# Replacements in a nanobody against a Pedobacter DUF2141 protein

Our target is a DUF2141 domain-containing protein from Pedobacter: MKQIIKSIAIIIMVISLTNLKSFGQEALNIKVSNIKINSGKIIVEIYNAKNNWLKTPFRKVVLLTNQEVQTASFQVPYGNYAVTIYQDLNSNGETDMNFIGIPKEPVGFGNNYKPFGEPKYESCLIAFTATLKPQEIKLYKVF

Our starting binder is this nanobody, numbered sequentially along its chain: QVQLVESGGGLVQPGRSLRLSCAASGYTLDEGPDAWYRQAPGKQRELVASINMLRKTKYADSVKGRFTISRDNGKNTVYLQMNSLKPEDTAVYYCNVGLKSYWGQGTQVTVSS

Every structure and binding outcome here is computed, and none is measured.

## M53A

We begin in the binder's CDR2, where M53 rests against target V142, and shorten it to alanine. Taken on its own, M53A is predicted to disfavor binding, so the starting design remains our reference, the best so far. The variant cannot be placed reliably on the target. Perhaps alanine is too short to cover this hydrophobic spot.

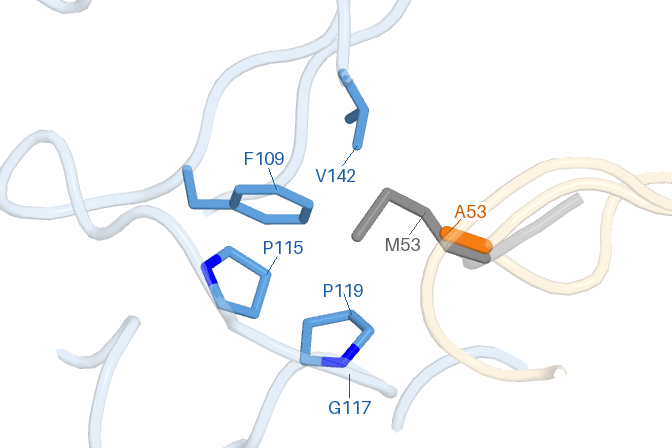
M53A near target F109 and V142, with the old side chain gray, the new one orange and target residues blue. The close-ups each come from a single predicted structure, whose polar contacts are dashed; the text follows the consensus of the predictions, so the two can differ.

## L99Y

In CDR3, L99 touches target F143. Introducing L99Y into the binder raises its predicted affinity, and this variant becomes the reference. Tyrosine keeps that contact and also reaches target P103 and K104, so its broad ring probably spans a surface that leucine only partly covers.

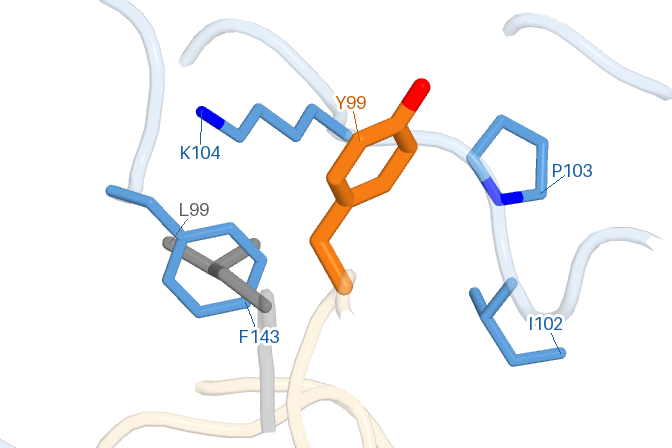
L99Y beside target P103, K104 and F143, with the old binder overlaid on the new pose.

## Y99R

Now we give arginine the place Y99 holds against target P103, K104 and F143. With this replacement, the complex is expected to form less readily, and we keep tyrosine. Arginine touches F143 and hydrogen bonds to its backbone, but leaves the other two, while binder P33 loses target I102. A positive charge may also sit poorly near K104.

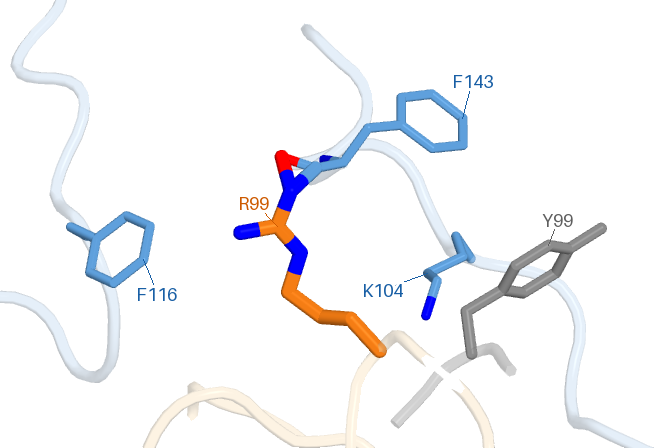
Y99R near target K104, F116 and F143, with the old binder overlaid on the new pose.

## D30T

In CDR1, D30 lies against target G117 and E118. Compared with the reference, D30T is predicted to give a poorer binder, so aspartate stays. Threonine retains only E118, and binder L54 loses target P119. Its branched side chain may fit less well so close to the target loop.

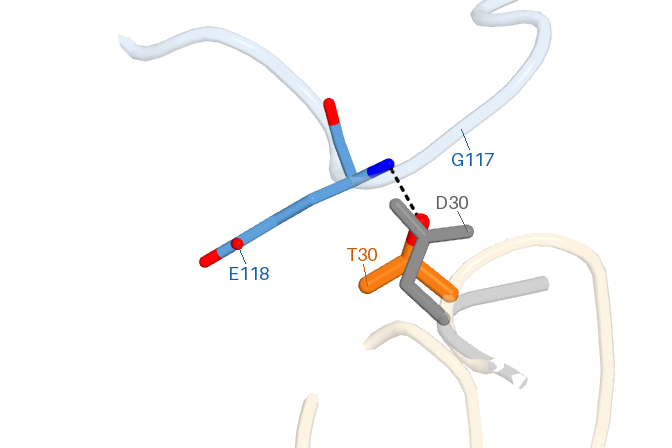
D30T beside target G117 and E118.

## G32A

Binder G32 has no lasting contact with the target, and we give it a methyl group. For the G32A variant, modelled binding is diminished, and we keep glycine. Alanine finds no partner either, yet binder D30, P33 and L54 lose their packing against target E118, I102 and P119, respectively. Glycine may allow a CDR1 shape that alanine resists.

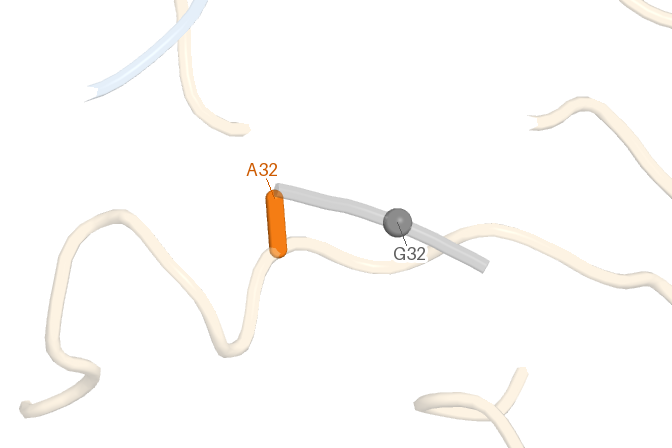
G32A, with the old binder overlaid on the new pose and no target residue near enough to draw.

## L54R

Binder L54, in CDR2, nestles among target Y86, F109 and P119. In terms of predicted binding, L54R makes the variant far inferior to the reference, and we drop it. No dependable arrangement of the complex emerges. The likely difficulty is burying a long, charged side chain among largely nonpolar rings.

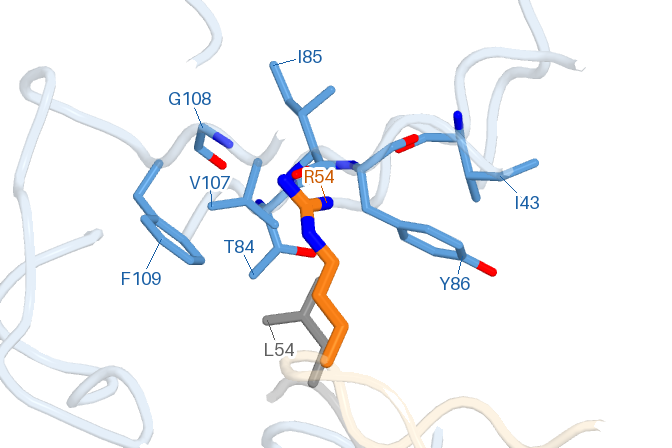
L54R overlaid on the earlier pose, near target T84, Y86, V107 and F109.

## E31R

Back in CDR1, E31 only grazes target G117 and V142, and we reverse its charge. On its own, E31R appears to favor binding in the prediction, so it joins L99Y in the reference.

Arginine lies against target V142 and F143 and hydrogen bonds to the F143 backbone. Its reach and hydrogen bond donors probably suit this end of the target chain. Removing a negative charge near target E118 may help too.

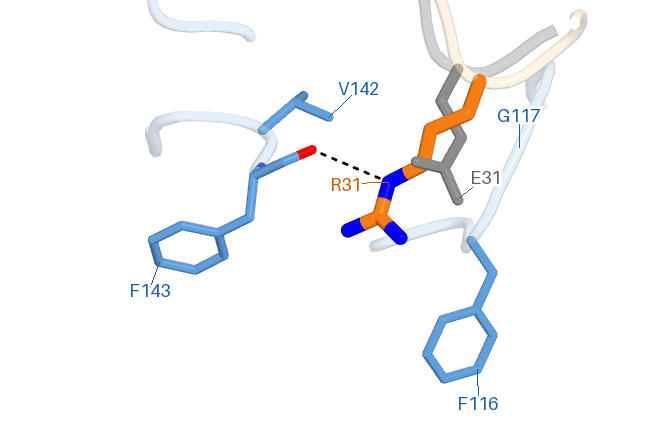
E31R among target F116, G117, V142 and F143.

## M53F and Y99L

Here we change two binder residues: M53, which touches target F109 and V142, and Y99, now against target I102 and K104. Introducing M53F with Y99L sharply lowers the computed affinity, and neither is kept.

Phenylalanine adds target V107, E118 and P119, while leucine touches only F143. Binder R31 loses its backbone hydrogen bond, and binder D30 and L47 lose target G117 and I102, respectively. We have already seen leucine trail tyrosine at 99, so we cannot say whether F53 adds to the harm.

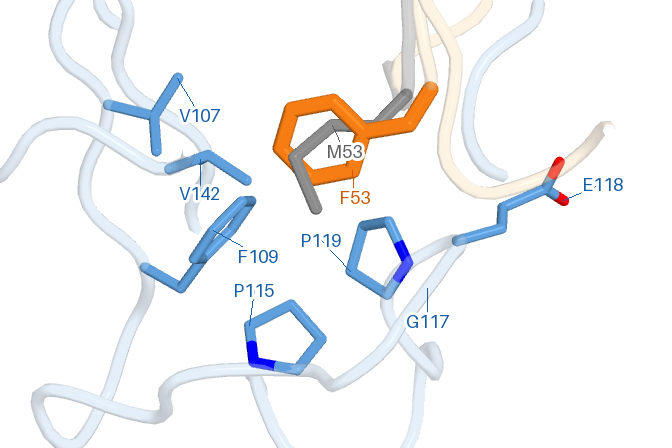
M53F among target V107, F109, E118, P119 and V142.

## L54F and K100Y

In the reference, binder L54 contacts target T84, Y86, F109 and P119, and K100 in CDR3 touches target I100. If the binder takes on L54F and K100Y, the complex is predicted to form far less readily, so we discard both.

Phenylalanine trades target P119 for V107, and tyrosine makes no consistent contact. Binder D30 and R31 lose backbone hydrogen bonds, and framework R71 loses its salt bridge to target E118. The ring at 54 may nudge the binder out of register, though neither replacement is tested alone.

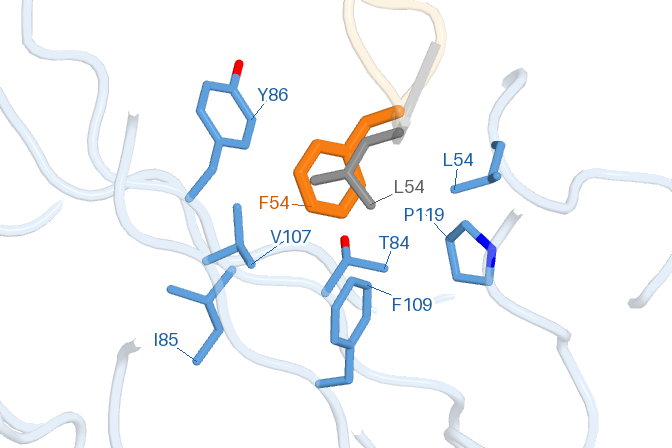
L54F among target T84, Y86, V107, F109 and P119.

## K56Y and Y59A

In CDR2, K56 forms a salt bridge with target E45 and leans on Y86, while binder Y59 has no regular partner. Against the reference, K56Y with Y59A is predicted to give a much poorer binder, and we keep neither.

The new tyrosine touches target I43, E45 and Y86 and hydrogen bonds to E45. But the binder shifts, costing its R31, L47 and M53 contacts. Losing the charge pair is a plausible cause, although Y59 could also support the nanobody's fold.

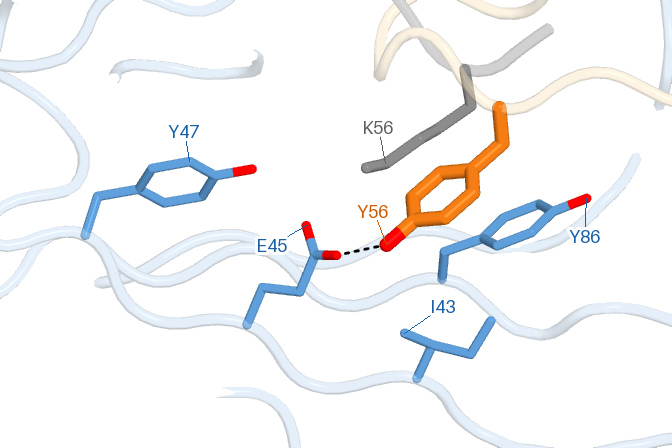
K56Y beside target I43, E45, Y47 and Y86.

## L54Q and Y99H

Next, glutamine replaces binder L54 against target T84, Y86, F109 and P119, and histidine replaces Y99 against target I102 and K104. In this double variant, predicted binding is greatly diminished, and the reference stands. We get no trustworthy placement to inspect. A polar amide in a hydrophobic site and a smaller ring at 99 could each contribute.

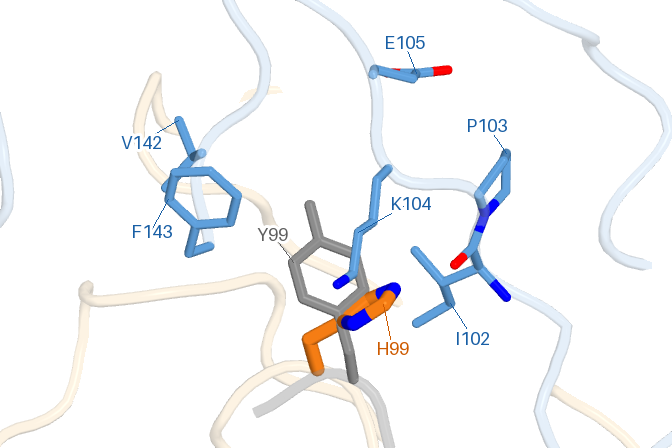
Y99H overlaid on the earlier pose, near target I102, P103, K104 and F143.

## L29V and K100S

We now shorten L29 in CDR1, which has no stable target contact, and binder K100, which touches target I100. In terms of modelled binding, L29V with K100S makes the variant superior to the reference, so both are carried forward.

Neither new side chain holds on to the target. Instead, binder R31 moves its hydrogen bond from the backbone of target F143 to that of V142, while binder P33 and R71 settle against target F143 and E118, respectively. The benefit may come from loop positioning, and we cannot assign it to either replacement.

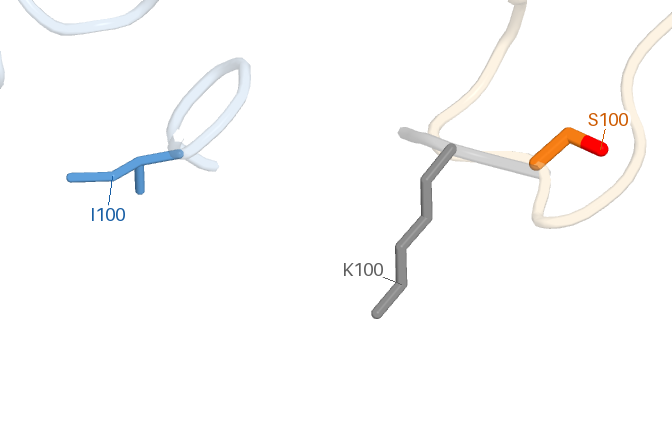
K100S beside target I100.

## K56G

Binder K56 still pairs with target E45 and rests on Y86, and this time we remove its side chain. Taken alone, K56G is predicted to strongly disfavor binding, so lysine stays.

Glycine merely brushes Y86, the binder moves, and its D30 loses contact with target G117 and hydrogen bonds to E118. Both variants at 56 lose the salt bridge and shift, which suggests that lysine helps anchor the binder.

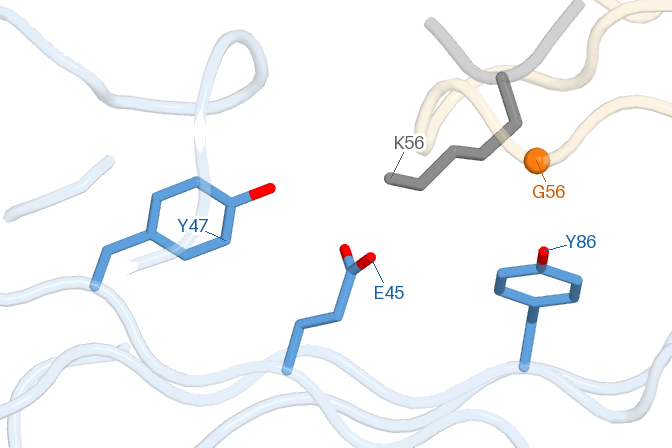
K56G near target E45, Y47 and Y86.

## G98I

In CDR3, G98 makes only glancing contact with target F143. Introducing G98I greatly lowers the binder's expected affinity, and we retain glycine. Isoleucine actually sits more fully against F143, so the contacts do not explain the result. A bulky, branched residue might strain the loop.

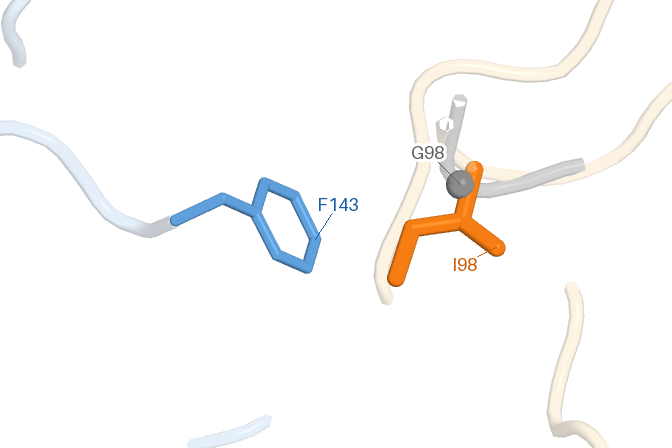
G98I beside target F143.

## R55S

R55 in CDR2 lies against the target's L54 and E118 and forms a salt bridge with the latter. If we make R55S, the modelled complex forms less readily, so arginine remains.

Serine just skims target L54. Binder M53 picks up target P115, but binder R71 also loses its salt bridge to E118, and binder Y99 its hydrogen bond to the target's I102 backbone. The two arginines probably work together around that glutamate.

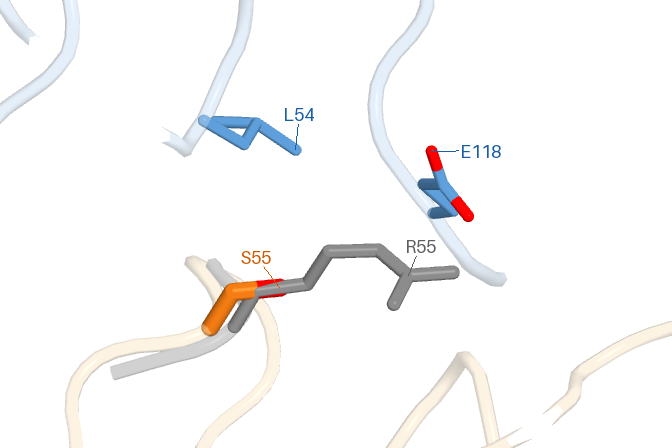
R55S beside target L54 and E118.

## R31E and D34N

Binder R31 now hydrogen bonds to the backbones of target F116 and V142 and rests on F116 and F143. D34, also in CDR1, has no persistent contact. Against the reference, R31E with D34N is predicted to leave a far poorer binder, and both are set aside.

Glutamate hardly reaches target F116, G117 and F143. Binder A35 and Y99 gain contacts, but binder D30, P33 and R71 lose some, and D30 sits near the like charge of target E118. This fits the earlier preference for arginine at 31, although D34N may share the blame.

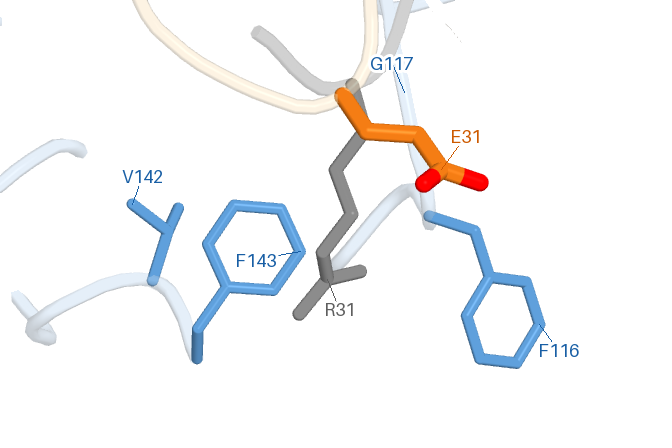
R31E among target F116, G117, V142 and F143.

## What this target wants from a binder

The best design carries L29V, E31R, L99Y and K100S. Its interface is modelled with confidence, and it is predicted to bind far better than the start.

Here is its sequence: QVQLVESGGGLVQPGRSLRLSCAASGYTVDRGPDAWYRQAPGKQRELVASINMLRKTKYADSVKGRFTISRDNGKNTVYLQMNSLKPEDTAVYYCNVGYSSYWGQGTQVTVSS

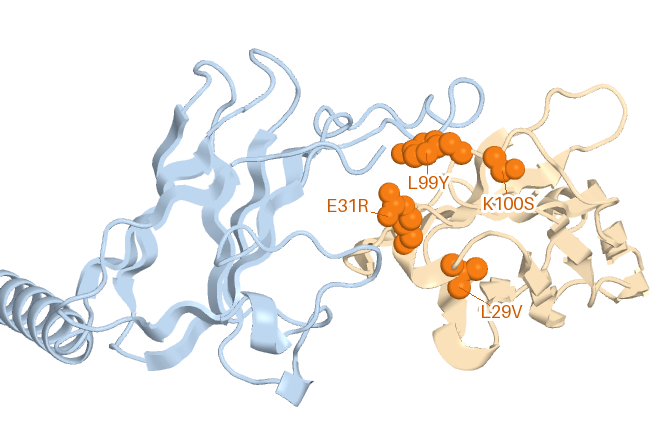
The whole final complex, with the target pale blue, the binder pale orange and side chains that differ from the start as orange spheres.

The predictions favor a hydrophobic center in CDR2, with M53 against target F109 and V142, and L54 against target Y86, F109 and P119. Around it they favor positive charges: binder K56 for target E45, and binder R55 and R71 for target E118. Binder K58 pairs with target D88 and E105, and framework L47 meets target M97, N98 and I102, though no variant tests these two positions or R71.

In the other loops, they favor aspartate at 30 beside target E118, arginine at 31 to reach the target's backbone, and tyrosine at 99 to span target I102, K104 and F143. The smaller V29 and S100 are favored as a pair.

They argue against shrinking binder M53, R55 or K56, putting a charge at 54, or adding side chains to G32 and G98. And extra contact at one residue is not enough to go on, because several variants gain it while their predicted binding falls.